Target sequence, an Rrf2 family transcriptional regulator from unclassified Candidatus Melainabacteria (possibly one domain of it): MPGILKFSEGISISIRAMLYLLSEEDKLISVKEIATILNVSEGHLAKVMQQLAKEKLIDSVRGPKGGFKLKKSGKEIKLIEIYEIIEGPFQVKDCVFNPICEGDCSLRKLVVSANEKFFNYFKNTTLEELLDSTQCKNKFKEKQRNLIKIK

Starting design, a 67-residue minibinder: SEDEKFFKKLVDKFDEILSLLLKGKFEEAEKLLKEAKKEVEKKKKSPFYKFMMEMIDFLENFHKNFN

The two are predicted to dock like this:
Amino acid sequence: MPGILKFSEGISISIRAMLYLLSEEDKLISVKEIATILNVSEGHLAKVMQQLAKEKLIDSVRGPKGGFKLKKSGKEIKLIEIYEIIEGPFQVKDCVFNPICEGDCSLRKLVVSANEKFFNYFKNTTLEELLDSTQCKNKFKEKQRNLIKIK
Amino acid sequence: SEDEKFFKKLVDKFDEILSLLLKGKFEEAEKLLKEAKKEVEKKKKSPFYKFMMEMIDFLENFHKNFN
């Protein structure tokens, strides 16, 4: 299969967790709170958050008052950075028509060109741009209000 | 070929759909995506079929997770 961007559950959780951290600015947020707001498994989220912290997109602080926060500005974080931490480097792999395809196959060139367009979108889109364009911020605020009412 | 012409037009449509999704225009993107999927499903014999369906799957998951 040619190297196409896959939208895995890990990518979805990763981007949404990063958007939540961005929406809370410089606060340390626990994995439990993030998992509750996103309605996702704490175990899967913890794995993803550790990968992001290892690659220095987020800071991790241990202890009862610990948690996670972004390590750099949402204007400096491109979606492709998150993708490659979770799924590995984007690569154009073997041709979908033949694993031993010659390099000048016109069909392969068209598929490669299409993959590059989608890669460039993720390379050029920042986390802040995504937060501003989606409904995630409003949904986070609604979830937070519901948690306060329960307490 | 006809399959190549269709594929080139479809890639332009996918590019438009992704641009709409990244701008938060989810209703507009959904309409175009449904149309594109219907057209691709008529092309099961195309050498591009699997690739086109993978692109549709990516765009559908983007729409589902960020709308």
């Amino acid at each position: 299969m040619p190297g196409i961007l896959k939208f895995s559950e890990g990518i979805s959780i990763s981007i949404r967790a990063m958007l939540y951290l961005l929406s809370e600015e410089d606060k340390l947020i626990s994995v439990k709170e993030i998992a509750t707001i996103l309605n996702v498994s704490e175990g899967h989220l913890a794995k993803v958050m550790q990968q992001l912290a290892k690659e220095k997109l987020i800071d991790s602080v241990r202890g009862p008052k610990g948690g996670f926060k972004l390590k750099k500005s949402g204007k400096e974080i491109k979606l492709i950075e998150i993708y490659e931490i979770i799924e590995g480097p984007f690569q154009v792999k073997d041709c979908v028509f033949n694993p031993i395809c010659e390099g000048d196959c016109s069909l392969r060139k068209l598929v490669v060109s299409a993959n590059e367009k989608f890669f460039n979108y993720f390379k050029n889109t920042t986390l802040e741009e995504l937060l501003d364009s989606t409904q995630c911020k409003n949904k986070f605020k609604e979830k937070q209000r519901n948690l306060i009412k329960i307490k | 070929s006809e399959d190549e012409k269709f594929f080139k037009k479809l890639v332009d449509k996918f590019d438009e759909i992704l641009s709409l999704l990244l701008k938060g225009k989810f209703e507009e993107a959904e309409k175009l995506l449904k149309e594109a999927k219907k057209e691709v499903e008529k092309k099961k014999k195309s050498p591009f079929y699997k690739f086109m369906m993978e692109m549709i799957d990516f765009l559908e998951n983007f729409h589902k997770n960020f709308n």

The site was largely helical and hydrophobic. One target stretch supplied Leu107, Leu110, Val111, Ala114, Lys117, Phe118, Tyr121 and Phe122, flanked by the N-terminal loop from Met1 to Phe7, the helix bearing Ser12 to Leu19, and residues from Leu130 to Lys139. The binder faced it mainly with its first and third helices.

All structures were computed, and every statement about binding came from a prediction for the interface, not from a measurement. Each mutant was compared with the baseline, the best design up to that point.

## Mutant 1: M55A and L59K

Summary for M55A with L59K: a large predicted setback. In the binder's third helix, Met55 had rested against target Ile4 and Phe118, and Leu59 against Phe118. The mutant could not be placed reliably on the target. Shortening one side chain and charging the other probably spoiled the nonpolar cover over Phe118, though their shares could not be separated.

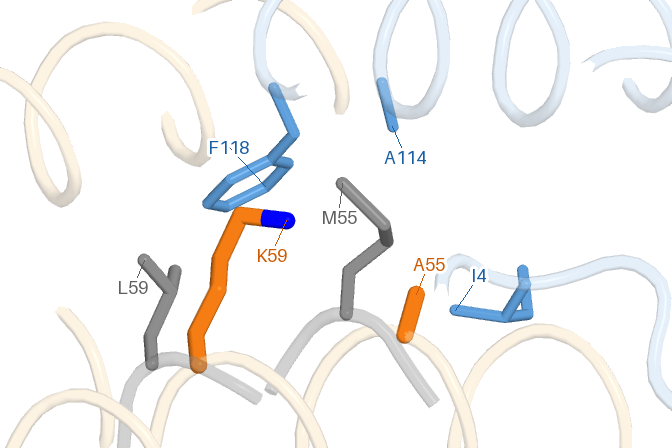
M55A and L59K near target Ile4, Ala114 and Phe118, with old side chains gray, new ones orange and target residues blue. In every panel, a dashed line is a polar contact in that particular model; a bond that most other predictions lack is treated as absent in the text.

## Mutant 2: F66S

Following F66S, predicted binding was sharply reduced. Binder Phe66, at the end of the third helix, had nestled among target Phe7, Ile15, Arg16, Leu19 and Leu130. With serine there, no dependable complex emerged. A small hydroxyl side chain would presumably leave this mostly hydrophobic pocket unfilled.

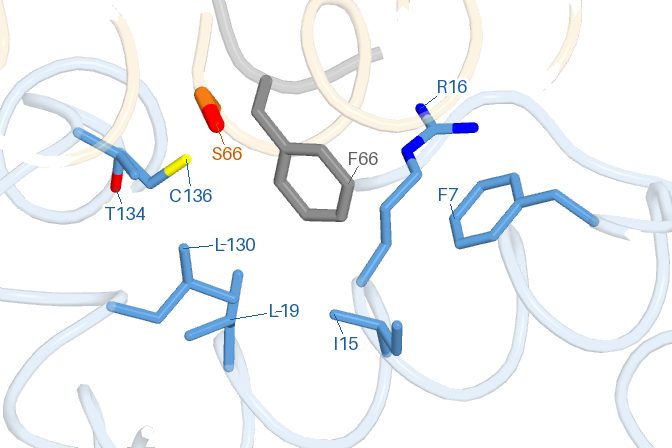
F66S beside target Phe7, Ile15, Arg16, Leu19 and Leu130.

## Mutant 3: E4N and F66L

Scoring of E4N with F66L placed the mutant far below the baseline in predicted binding. Binder Glu4, early in the first helix, had lain against target Leu107 and Leu110, while Phe66 occupied the pocket at the other end of the site. The binding geometry became uncertain. Leucine kept the hydrophobic character but gave up the ring, and asparagine shortened and neutralized position 4; this mutant alone could not apportion the loss.

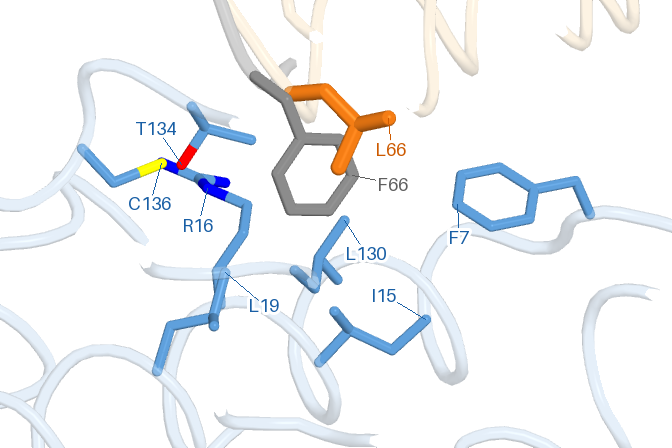
F66L among target Phe7, Ile15, Arg16, Leu19 and Leu130.

## Mutant 4: K8P

Summary for K8P: a predicted setback. Binder Lys8 had leaned on target Leu110, and the proline mutant had no trustworthy placement. Proline lacks the backbone amide hydrogen that a helix needs, so distortion of the first helix may have mattered more than the lost contact.

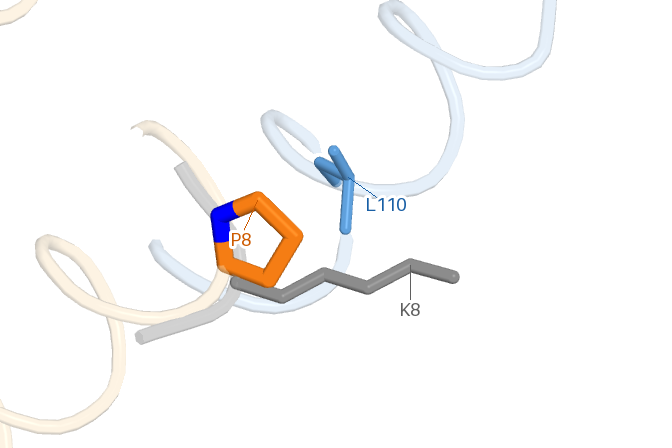
K8P next to target Leu110.

## Mutant 5: F7M and N67Y

Following F7M and N67Y, modelled binding was reduced. The binder's Phe7, in the first helix, had contacted target Leu110 and Val111, and its terminal Asn67 had made a backbone hydrogen bond to target Lys139. The mutant's position on the target was unresolved. Either trading a rigid ring for flexible methionine or adding bulk at the terminus could have been responsible.

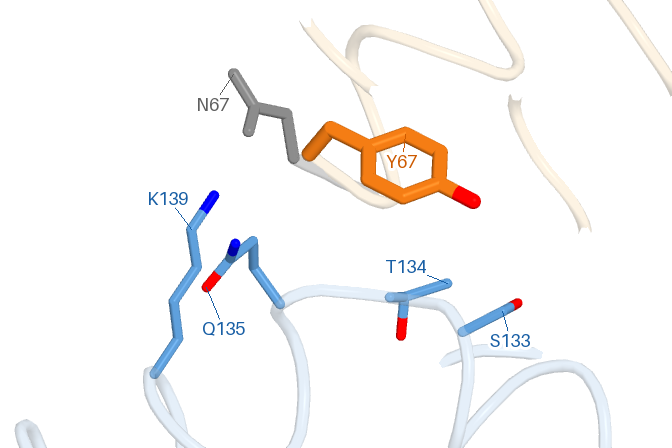
N67Y near target Ser133, Thr134, Gln135 and Lys139.

## Mutant 6: N65Q

Scoring of N65Q put its predicted binding about level with the baseline. Binder Asn65, in the third helix, had touched target Phe7 and hydrogen-bonded to Ser12. The longer glutamine kept both interactions and also formed a hydrogen bond to target Arg16. Either amide seemed to suit this spot, perhaps because an exposed hydrogen bond gains little over one to water. The edit was not kept.

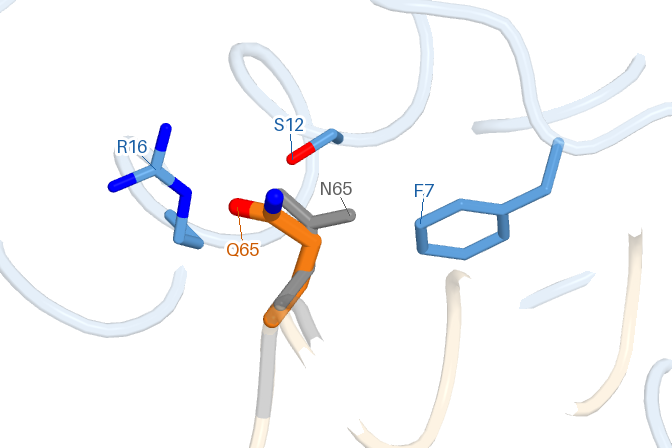
N65Q with target Phe7, Ser12 and Arg16.

## Mutant 7: F58H

Summary for F58H: a large setback in the prediction. Binder Phe58, in the third helix, had bridged target Leu5, Lys6 and Phe7 in the N-terminal loop and Phe122 in a helix. Histidine left no credible bound arrangement. Its ring is smaller and more polar, and was probably a poor substitute in such nonpolar surroundings.

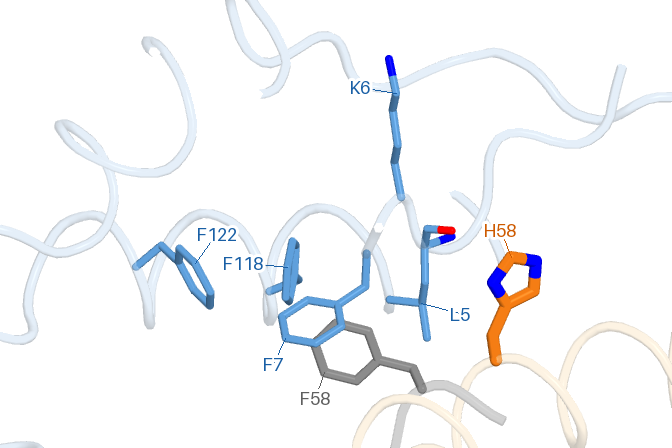
F58H near target Leu5, Lys6, Phe7, Phe118 and Phe122.

## Mutant 8: F26I

Following F26I, predicted binding was essentially unaltered. Binder Phe26, in the second helix, had touched target Thr134, whereas isoleucine made no lasting contact. Elsewhere, binder Asp12 lost its salt bridge to target Lys117 while binder Asp15 came against that lysine, among other shifts. The Thr134 contact appeared dispensable, and the baseline stood.

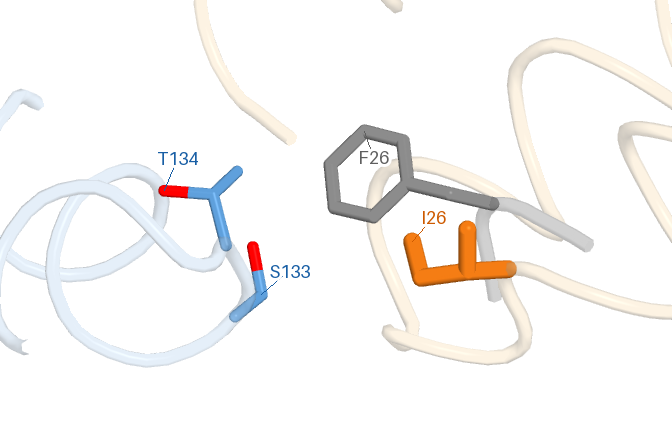
F26I beside target Ser133 and Thr134.

## Mutant 9: F7Y

Scoring of F7Y placed it above the baseline in predicted binding. The binder's Phe7 had sat against target Leu110 and Val111; tyrosine met Leu107 instead. Binder Asp15 gained contact with target Lys117 and binder Met55 with target Ala114, while binder Glu4 and Phe48 drew away from Leu110. The added hydroxyl made no identified hydrogen bond, so a small reseating of the binder was a possible, unproven explanation. This mutant became the baseline.

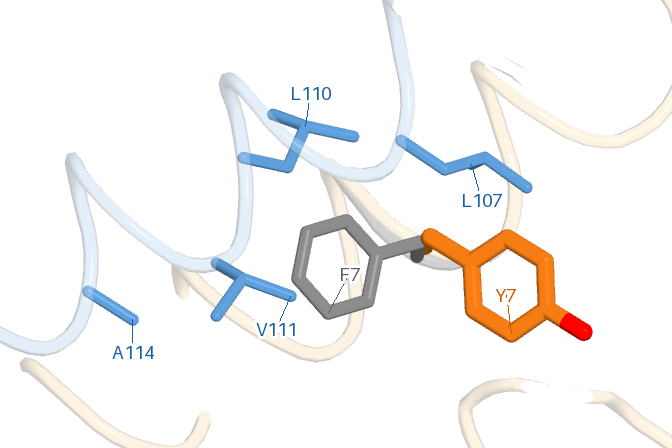
F7Y with target Leu107, Leu110, Val111 and Ala114.

## Mutant 10: L22M and F58D

Summary for L22M with F58D: a large computed setback. Binder Leu22, in the first helix, had lain on target Tyr121 and made a backbone hydrogen bond to Ser133. Binder Phe58 now touched target Phe118 as well as its earlier partners. No reliable complex was obtained. A carboxylate in that hydrophobic cluster was the likelier cause, given the histidine result, but L22M was not tested alone.

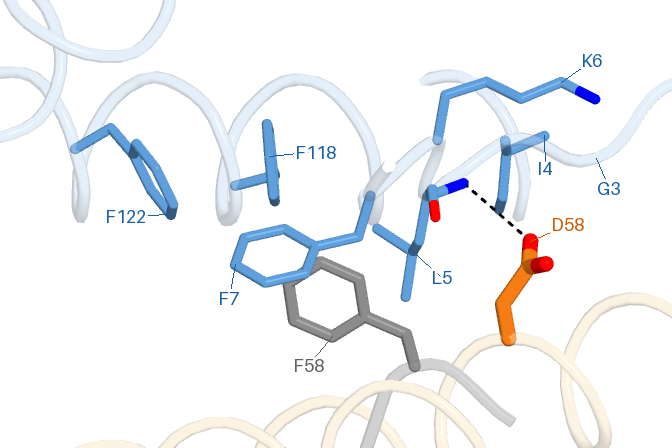
F58D near target Leu5, Lys6, Phe7, Phe118 and Phe122.

## Mutant 11: E4K and F66W

Following E4K and F66W, expected binding fell steeply. In this baseline, binder Glu4 only grazed target Ser106, Leu107 and Leu110. Binder Phe66 filled its pocket, also reached target Thr134 and Cys136, and shared a backbone hydrogen bond with Gln135. The mutant could not be docked with confidence. Tryptophan may have been too large, although the charge reversal at position 4 could have contributed.

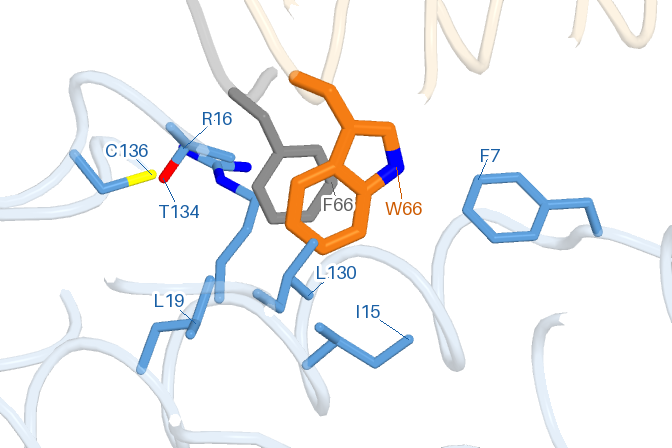
F66W among target Phe7, Ile15, Arg16, Leu19, Leu130 and Cys136.

## Mutant 12: F66L

Scoring of F66L on its own left predicted binding far below the baseline. Binder Phe66 had spanned the pocket from target Phe7 and Ile15 to Leu130 and Cys136, and leucine again gave no settled placement. This showed that F66L could cause a large loss without E4N. Hydrophobicity alone was apparently insufficient, and the pocket seemed to need the size and flat shape of a phenyl ring.

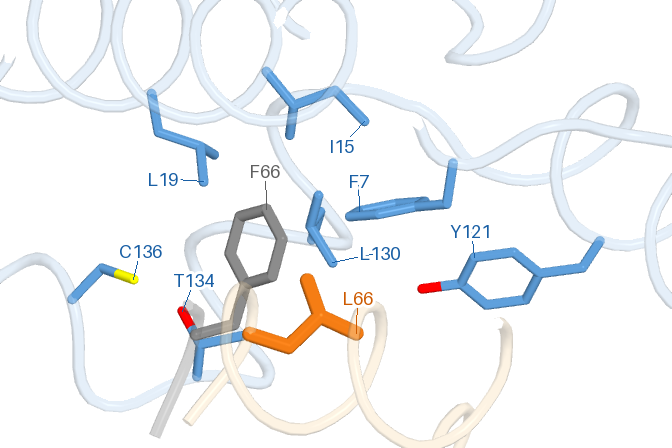
F66L near target Phe7, Ile15, Leu19, Tyr121 and Leu130.

## Mutant 13: F48S

Summary for F48S: a neutral change in predicted binding. Binder Phe48, early in the third helix, had covered target Leu107, Arg108 and Val111; serine retained only Leu107. Binder Tyr7 picked up target Leu110, which may have compensated, although binder Lys8, Phe62 and Phe66 each lost some contact. Unlike the rings at 58 and 66, this one appeared replaceable. The edit was not adopted.

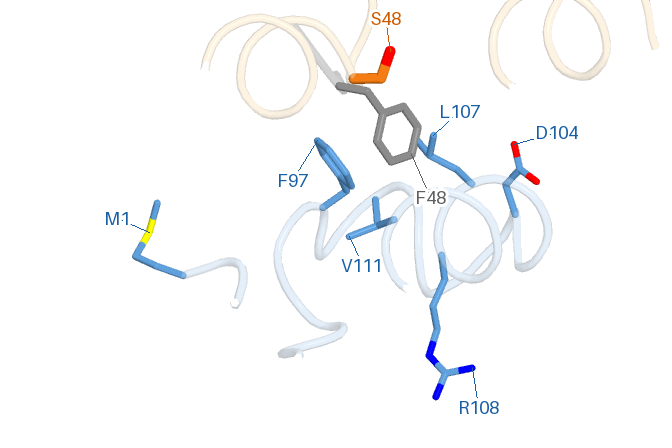
F48S beside target Leu107, Arg108 and Val111.

## Mutant 14: D15E and E54Q

Following D15E and E54Q, predicted binding was enhanced. Binder Asp15, in the first helix, had touched target Lys117 and Tyr121 and hydrogen-bonded to the tyrosine. Glutamate preserved these interactions and added a salt bridge to Lys117, presumably through its longer reach. In the third helix, binder Glu54 had rested on target Ile4, which glutamine only brushed, and binder Phe62 lost contact with target Phe122. The salt bridge was a plausible source of the gain, but neither edit was isolated. Both entered the baseline.

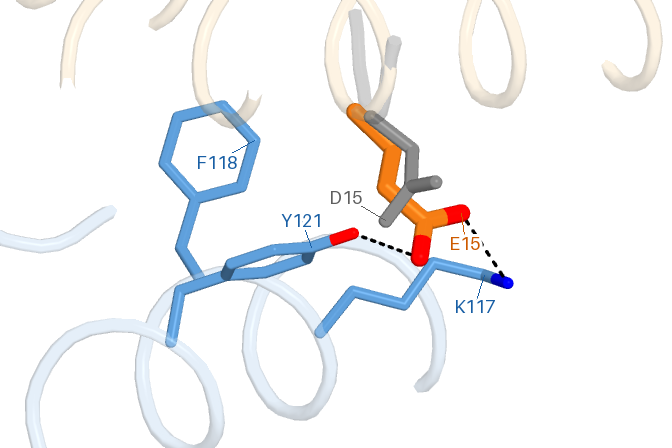
D15E with target Lys117, Phe118 and Tyr121.

## Mutant 15: L59N

Scoring of L59N ranked its modelled binding far below the baseline. Binder Leu59 had pressed against target Phe118, while asparagine held no persistent contact with the target. An amide of similar size evidently could not replace the hydrocarbon. Consistent with the earlier mutant carrying L59K, this suggested that position 59 needed to be nonpolar.

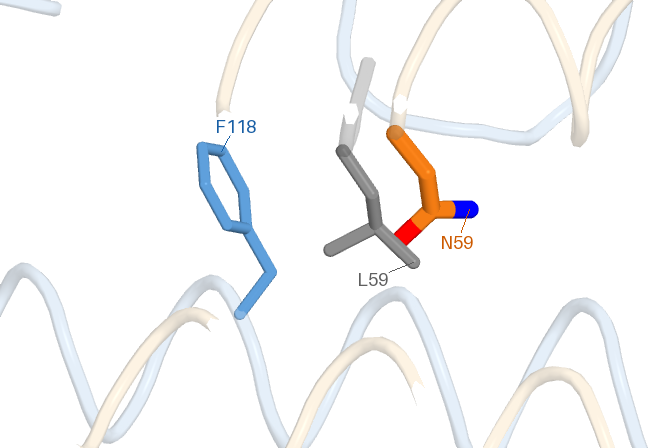
L59N next to target Phe118.

## Mutant 16: E15Q

Summary for E15Q: a large predicted setback. Glutamine at binder position 15 still lay against target Lys117 and Tyr121, but the salt bridge to Lys117 became a plain hydrogen bond, and the hydrogen bond to Tyr121 disappeared. Because the two side chains are nearly the same shape, the loss pointed to the carboxylate, which the earlier aspartate had also supplied.

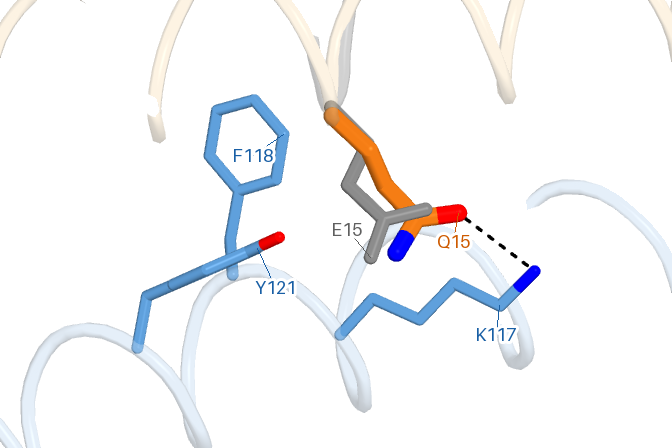
E15Q with target Lys117, Phe118 and Tyr121.

## Mutant 17: F14L

Following F14L, computed binding was enhanced. Binder Phe14, in the first helix, had sat against target Phe118, which leucine only skimmed, and binder Phe66 lost its contact with target Cys136. The contacts did not explain the gain; the smaller residue may have let neighboring side chains settle better. The edit was carried into the baseline.

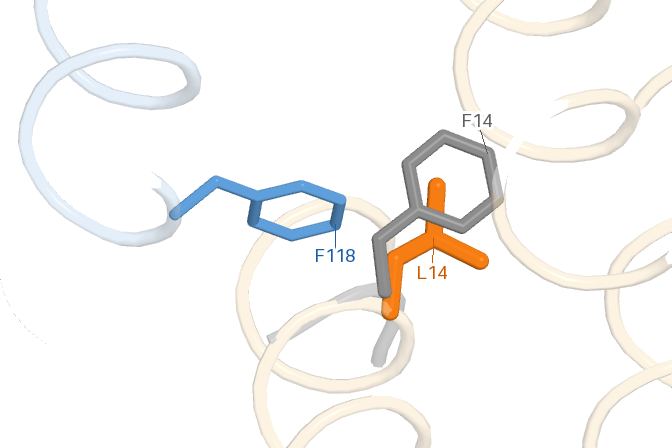
F14L beside target Phe118.

## Final design

The best design combined F7Y, F14L, D15E and E54Q. Its predicted binding was far better than that of the start, and its interface was modelled with confidence.

Final sequence: SEDEKFYKKLVDKLEEILSLLLKGKFEEAEKLLKEAKKEVEKKKKSPFYKFMMQMIDFLENFHKNFN

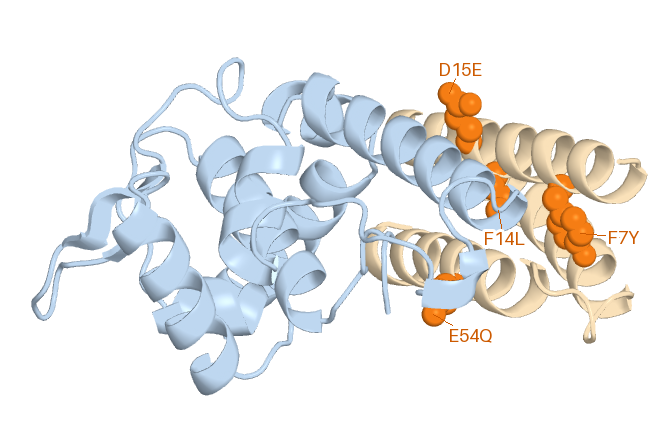
The whole final complex, with the target pale blue, the binder pale orange and side chains that differ from the start as orange spheres.

## What the target wanted

The predictions favored a hydrophobic face on the binder's third helix: phenylalanine at 66 for the pocket of target Phe7, Ile15, Arg16 and Leu19, phenylalanine at 58 between the target's N-terminal loop and Phe122, and leucine at 59 against target Phe118. Binder Met55 also covered Phe118, though it was never edited alone.

On the first helix, they favored an acid at 15 facing target Lys117 and Tyr121, with glutamate long enough to form a salt bridge. Tyrosine at 7 and leucine at 14 were each preferred to phenylalanine, although neither kept a firm target contact in the final model. Binder positions 26, 48 and 65 tolerated the substitutions tried.

The predictions disfavored polar or charged residues at 58 and 59, smaller side chains at 66 and possibly larger ones, loss of the charge at 15, and proline at 8 within the first helix.